# Side-chain replacements in a minibinder against a Halalkalicoccus protein

The target was a halobacterial output domain-containing protein from Halalkalicoccus.

Target sequence: MYQGDSNTRRAGAFPQQAVVDDGEYPDLHIEDDLLDSADEITYHKGKRVYRLEYDSEVDTPSVAVVAAIAAMTRTDPMDLDPLHSVIDTSAFDDLFTATDHKRWGRVVFRFSGFEIMASSHGVIEVNPR

Starting binder: MKKLIKAAKRKAKLLAAILPPKDAKKFKKVYKELKKAEKEDPEVQEKLLKEFRKLLKKYRKKR

Predicted complex (target, then binder):
Amino acid sequence: MYQGDSNTRRAGAFPQQAVVDDGEYPDLHIEDDLLDSADEITYHKGKRVYRLEYDSEVDTPSVAVVAAIAAMTRTDPMDLDPLHSVIDTSAFDDLFTATDHKRWGRVVFRFSGFEIMASSHGVIEVNPR
Amino acid sequence: MKKLIKAAKRKAKLLAAILPPKDAKKFKKVYKELKKAEKEDPEVQEKLLKEFRKLLKKYRKKR
Repeated sequence: MYQGDSNTRRAGAFPQQAVVDDGEYPDLHIEDDLLDSADEITYHKGKRVYRLEYDSEVDTPSVAVVAAIAAMTRTDPMDLDPLHSVIDTSAFDDLFTATDHKRWGRVVFRFSGFEIMASSHGVIEVNPR
Repeated sequence: MKKLIKAAKRKAKLLAAILPPKDAKKFKKVYKELKKAEKEDPEVQEKLLKEFRKLLKKYRKKR
């Protein structure tokens, strides 16, 4: 896929079904300062997922998930189905706030039609398919 | 004051996306009021910030 000419589709459009081409999945900006520690979500063609890296000492995983999905869908967070409907957000946030990272783990769930992986080291990955 | 309003709006928006529907509705209402108040007098802004902090306190105690 080429770079450059159709910025409007790439600059925040809902990601399209990939064919094996990362040009259809532009990097996305997180608006309204929803996260203190990150403002972009990057598409990683090797894994074929959007990846958000955030500082878990500053932001919680629940907020990171909401910020990522809002950016991917171009939807106001207030108009999303609530994250609480699919996971216990208090338990989710508590699980990933370990200060010494002795627990290495991942949680996988579906939210807003996407498969989401959250890791103990401040990573959210979202399958755009 | 501008920073405080912006931070409160952001928090209200996020809580509305995370919490169960009944609690989320309360933060959606406060978010809309804070958004309108950005162009209002500081007295209106202070009243809404106080209201937001009270709502936030109630939520945190429930958890």

All structures and binding effects described here were computed, and none has been tested experimentally.

## Step 1: A17→G + P42→E + R63→Q

With A17→G + P42→E + R63→Q, the binder was predicted to bind more loosely. Its A17, in helix 1, had rested against target V66 and P77, its R63 had hydrogen-bonded to target S90, and its P42 had no lasting contact. The variant could not be placed reliably, leaving the cause open.

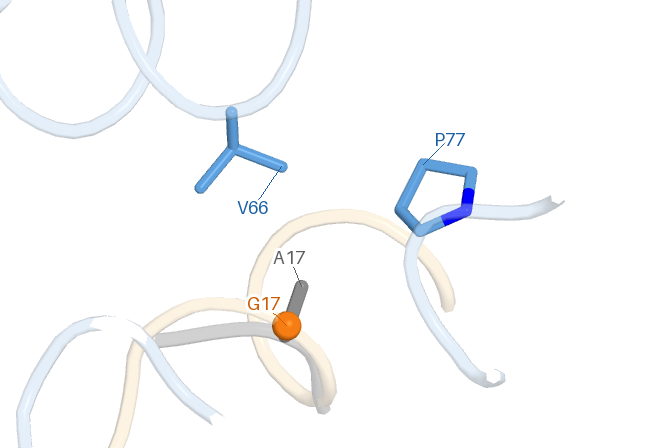
A17→G beside target V66 and P77, with the old side chain gray, the new one orange and target residues blue. Dashes in these pictures mark polar contacts in a single prediction; some don't hold up in repeat predictions, and the text doesn't count them.

## Step 2: K13→L + A17→S + R63→Y

Introducing K13→L + A17→S + R63→Y lowered the predicted affinity. Binder K13, in helix 1, had formed salt bridges with target D32 and D76, which leucine cannot do, and serine put a hydroxyl into the nonpolar surroundings of A17. Either could have mattered, but no dependable pose emerged.

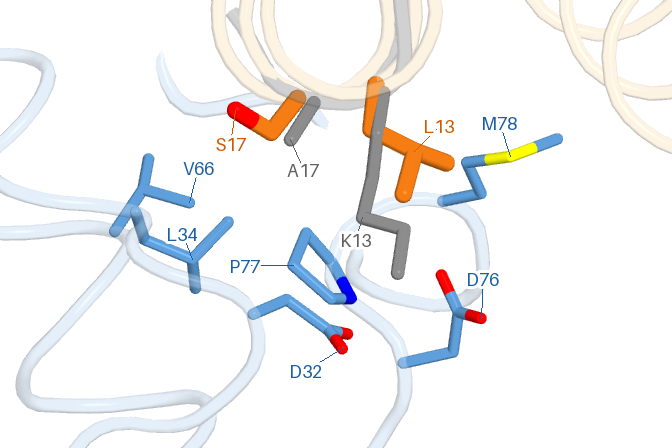
K13→L and A17→S laid onto the earlier design's pose, near target D32, V66, D76, P77 and M78.

## Step 3: K6→D

Bearing K6→D, the binder was expected to bind less strongly. The helix 1 lysine had no persistent target contact, and the variant's placement was uncertain. Reversing a charge near the target's acidic loop, E31 to D36, may have caused repulsion at a distance.

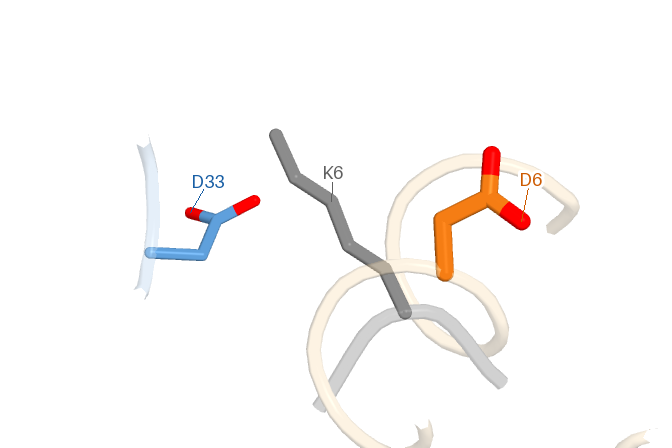
K6→D with target D33.

## Step 4: A17→V + I18→M + R63→N

For A17→V + I18→M + R63→N, the computed verdict was a large loss. Binder I18, in helix 1, had nestled against target S62, V63 and T89, and the backbones of binder residues 17 and 18 had hydrogen-bonded to target L83 and H84, respectively. A bulkier valine and a longer methionine might have disrupted that close approach, though the pose was too uncertain to tell.

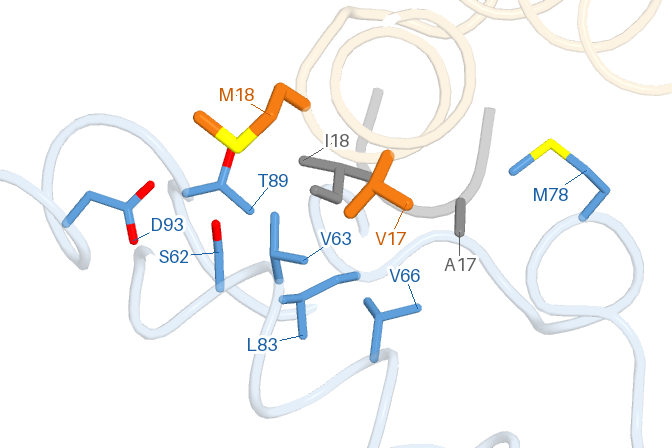
A17→V and I18→M among target S62, V63, V66, L83 and T89.

## Step 5: K28→E

Once K28→E was made, the modeled binding was looser. From helix 2, the lysine had lain against target M78 and hydrogen-bonded to its backbone. Glutamate cannot donate that bond and adds negative charge against an acidic target, which may explain why no convincing pose was found. The starting sequence remained the working design.

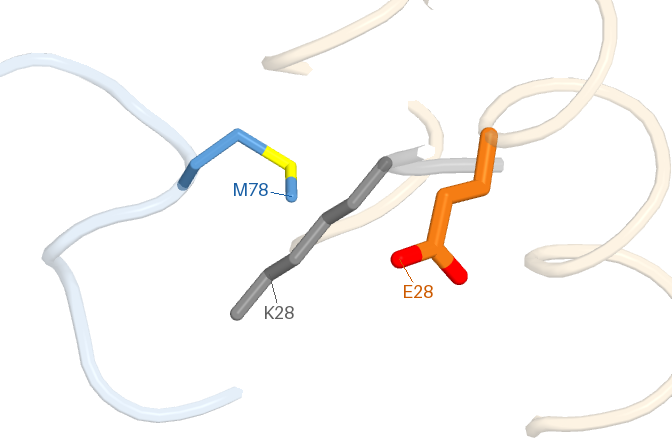
K28→E beside target M78.

## Step 6: A17→G + R63→Q

Introducing A17→G + R63→Q raised the predicted affinity, and this became the working design. Glycine gave up alanine's contacts with target V66 and P77 but kept the backbone bond to L83, while binder Q63 only grazed target S90. Binder A16 now reached target M78 and binder I18 reached target V66, as though losing the methyl group let helix 1 settle closer.

Neither replacement was tested alone. Step 1 differed only by P42→E, however, which implicated that change in the earlier loss despite its lack of target contacts.

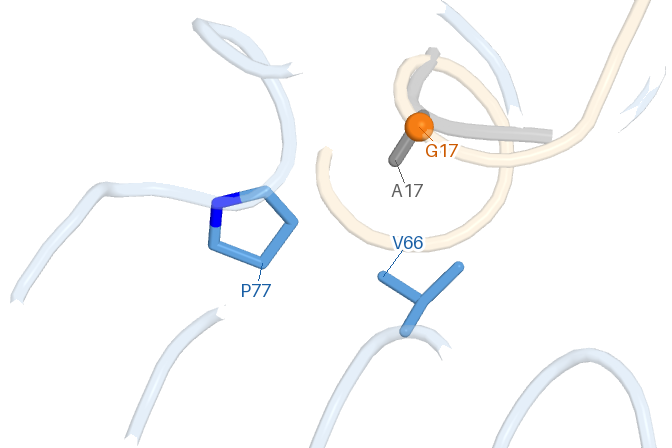
A17→G next to target V66 and P77.

## Step 7: R10→Q + I18→V

Carrying R10→Q + I18→V, the binder was predicted to bind more strongly, and both replacements were kept. In helix 1, Q10 lost arginine's salt bridge to target D36 and hydrogen-bonded to the backbone of target D32 instead of D33. The smaller V18 preserved all of isoleucine's contacts.

Nearby, binder K11 took over target D36, binder K13 switched from target D32 to E31, and binder L14 gained target V66. This suggested a slightly better seating of the helix, attributable only to the pair.

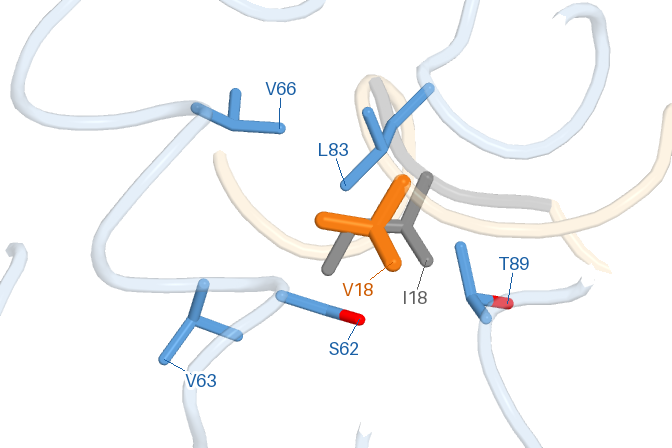
I18→V against target S62, V63, V66, L83 and T89.

## Step 8: Q10→R + V44→D

Q10→R + V44→D came out as a predicted loss. The restored arginine hydrogen-bonded to the backbone of target D33 but no longer touched L34, and binder K13 lost its salt bridge to target E31. Binder position 44, in helix 3, had no stable target contact either way, although aspartate could have unsettled that helix.

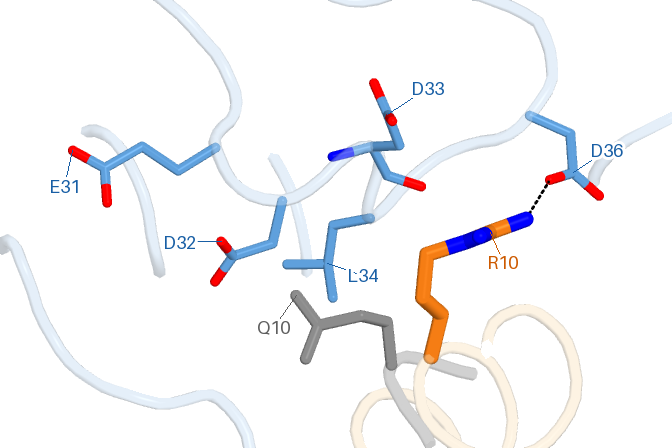
Q10→R by target E31, D32, D33, L34 and D36.

## Step 9: E38→D + K50→R

With E38→D + K50→R in place, the binder was expected to bind about as before, and the pair was not retained. Both replacements conserved charge, in helices 2 and 3, and neither position engaged the target. Binder K6 gained a salt bridge to target D32 and binder Q10 a hydrogen bond to target E31, without evident benefit.

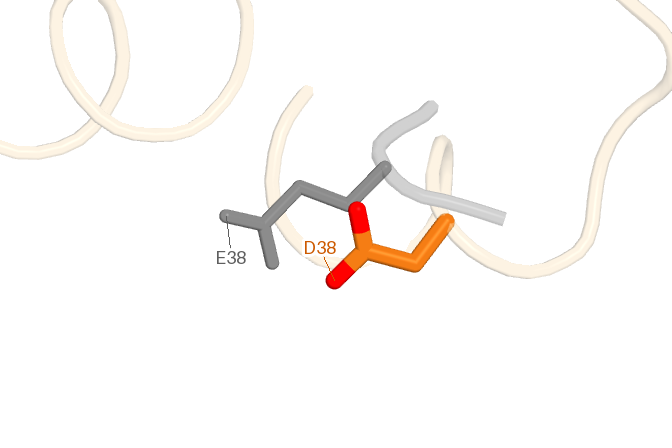
E38→D, with no target residue close enough to be drawn.

## Step 10: L14→R + L19→E

Introducing L14→R + L19→E sharply reduced the predicted affinity. Binder L14, in helix 1, had occupied a hydrophobic patch formed by target L34, V63, V66, A67 and P77, whereas L19, in the following loop, only brushed target P82 and H84. The variant had no trustworthy pose, but burying arginine's charge in that patch would plausibly be costly.

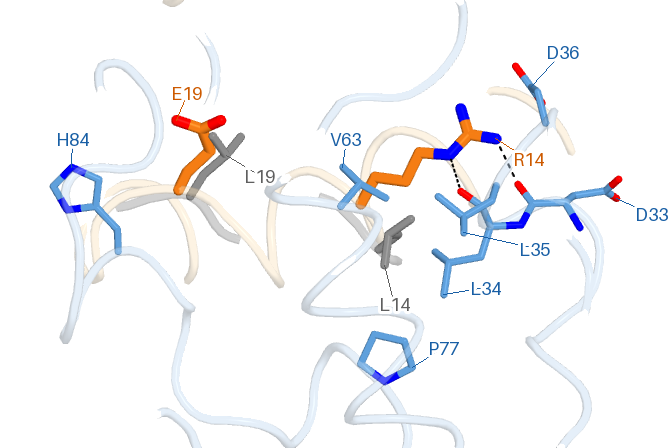
L14→R and L19→E with target L34, D36, V63, P77 and H84.

## Step 11: L19→E

Bearing L19→E alone, the binder was predicted to bind less strongly. Glutamate skimmed target P82, H84 and T89, and those marginal contacts did not explain the decline. The drop was smaller than in step 10 and the pose survived, pointing to L14→R as the source of the additional damage there.

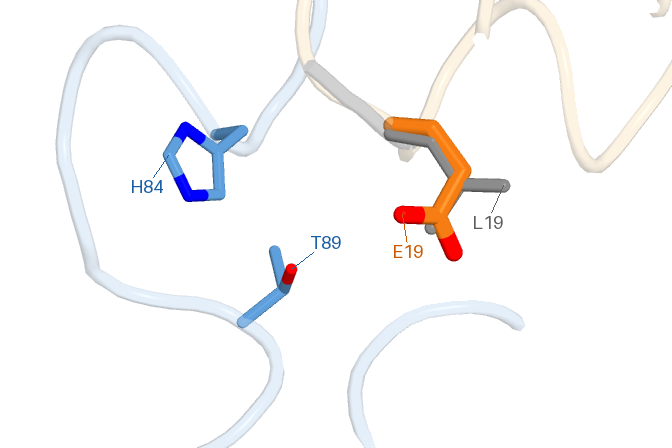
L19→E near target H84 and T89.

## Step 12: Q10→R + L19→A + P21→K

The computed verdict on Q10→R + L19→A + P21→K was a gain, and all three entered the working design. Binder R10 touched target D33 without glutamine's backbone bond, A19 stayed as peripheral as leucine, and K21, at the start of helix 2, just reached target D81.

Binder K13 traded target E31 for D32, while binder K11 and L14 lost target D36 and L34, respectively. These contacts hardly accounted for the gain, though added positive charge may have suited the acidic surface. Arginine at position 10 had now appeared in both a loss and a gain, so its own contribution was unresolved.

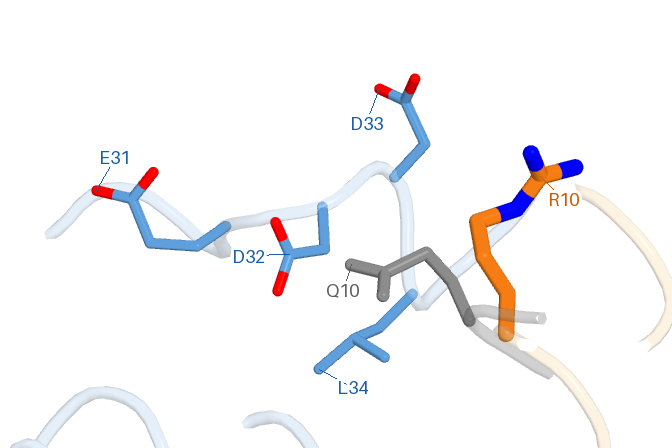
Q10→R alongside target E31, D32, D33 and L34.

## Step 13: A24→S

Once A24→S was introduced, the modeled binding was tighter, and the serine was carried forward. Both old and new residues, in helix 2, made only glancing contact with target P82. Binder L14 regained target L34, so the effect may have come indirectly, through a small shift in how the helices sat.

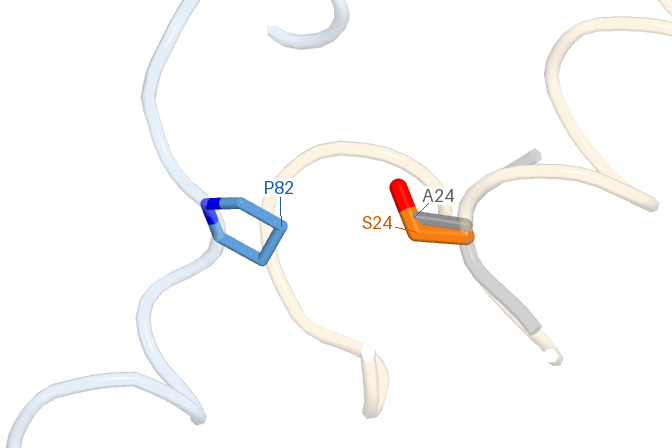
A24→S beside target P82.

## Step 14: R10→K + Y31→Q + Y59→Q

Introducing R10→K + Y31→Q + Y59→Q greatly decreased the predicted affinity. In the working design, binder R10 now had a salt bridge to target E31 and a hydrogen bond to the D32 backbone. Lysine kept both and also touched target L34.

Binder Q31, in helix 2, still met target M78, while Q59, in helix 3, lost tyrosine's faint contact with target T89. So little changed that the contacts left the loss unexplained. Removing the aromatic rings may have weakened packing against the methionine or within the binder.

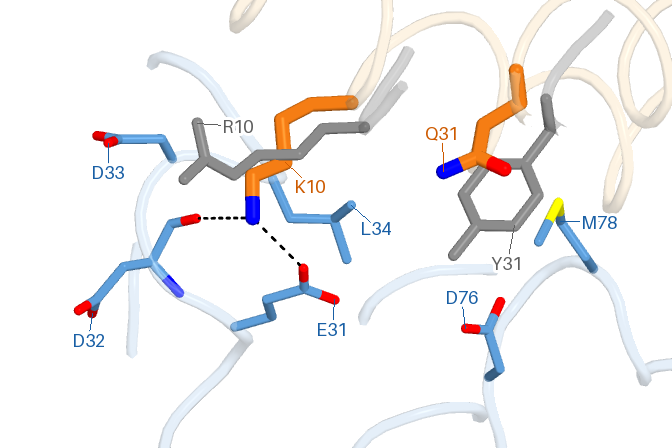
R10→K and Y31→Q with target E31, D32, D33, L34 and M78.

## Step 15: L14→M + P20→V

With L14→M + P20→V, the binder was expected to bind far less strongly. Methionine kept leucine's contacts and added target P77, valine lay against target H84 as the loop proline had, and binder Q63 gained a hydrogen bond to target S90. Nothing there explained the outcome, although both replacements added flexibility that might have been costly to order.

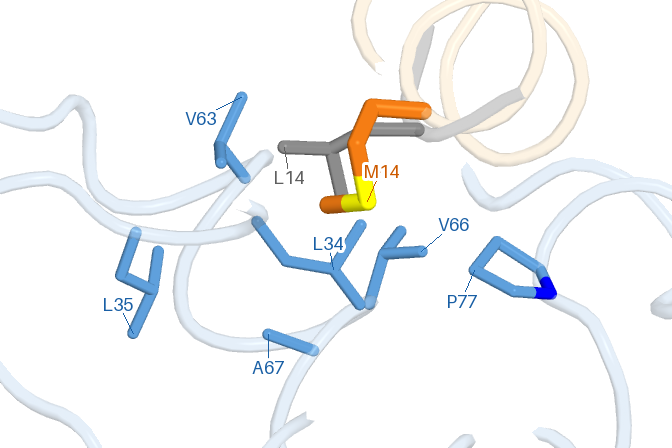
L14→M among target L34, L35, V63, V66, A67 and P77.

## Step 16: V18→T + A19→K

V18→T + A19→K gave a large predicted loss. Binder T18 retained target S62, T89 and the backbone bond to H84, but lost V63 and V66, while K19 remained at the margin by target P82 and H84. Exchanging a methyl for a hydroxyl against hydrophobic residues was the likelier cause, though it was not isolated.

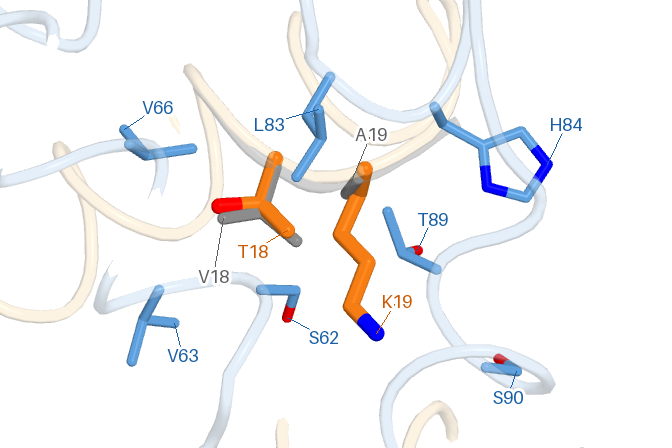
V18→T and A19→K with target S62, V63, V66, H84 and T89.

## The final design

The best design came from step 13 and was predicted to bind far better than the start, with a confidently modeled interface. It carried A17→G + I18→V + L19→A + P21→K + A24→S + R63→Q, with arginine back at position 10.

Final binder: MKKLIKAAKRKAKLLAGVAPKKDSKKFKKVYKELKKAEKEDPEVQEKLLKEFRKLLKKYRKKQ

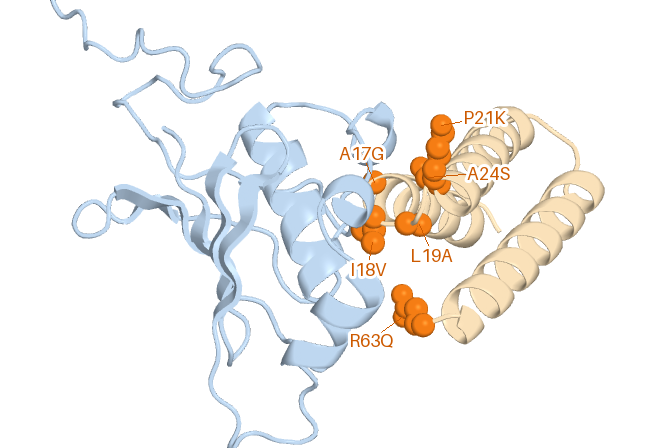
The final complex, with the target pale blue, the binder pale orange and side chains that differ from the start as orange spheres.

## What this target wants from a binder

The predictions favored an interface carried by helix 1, with binder L14 on target L34, V63, V66 and A67, and binder V18 on target S62, V63, V66 and T89. Glycine at binder position 17 appeared to suit the close approach to the backbone of target L83 and H84. Around this core, they favored basic residues facing acidic loops: binder R10 with target E31, K11 with D36, and K13 with E31 and D76, although position 10 also accepted glutamine. Binder K13, A16, K28 and Y31 surrounded target M78, and binder P20 rested on target H84.

The clearest changes to avoid were acidic residues at binder positions 6, 19 and 28, each disfavored on its own, followed by arginine at 14 and glutamate at 42. On evidence from combined replacements only, the predictions also argued against serine or valine at 17, threonine or methionine at 18, methionine at 14, and giving up K13, P20 or the tyrosines at 31 and 59.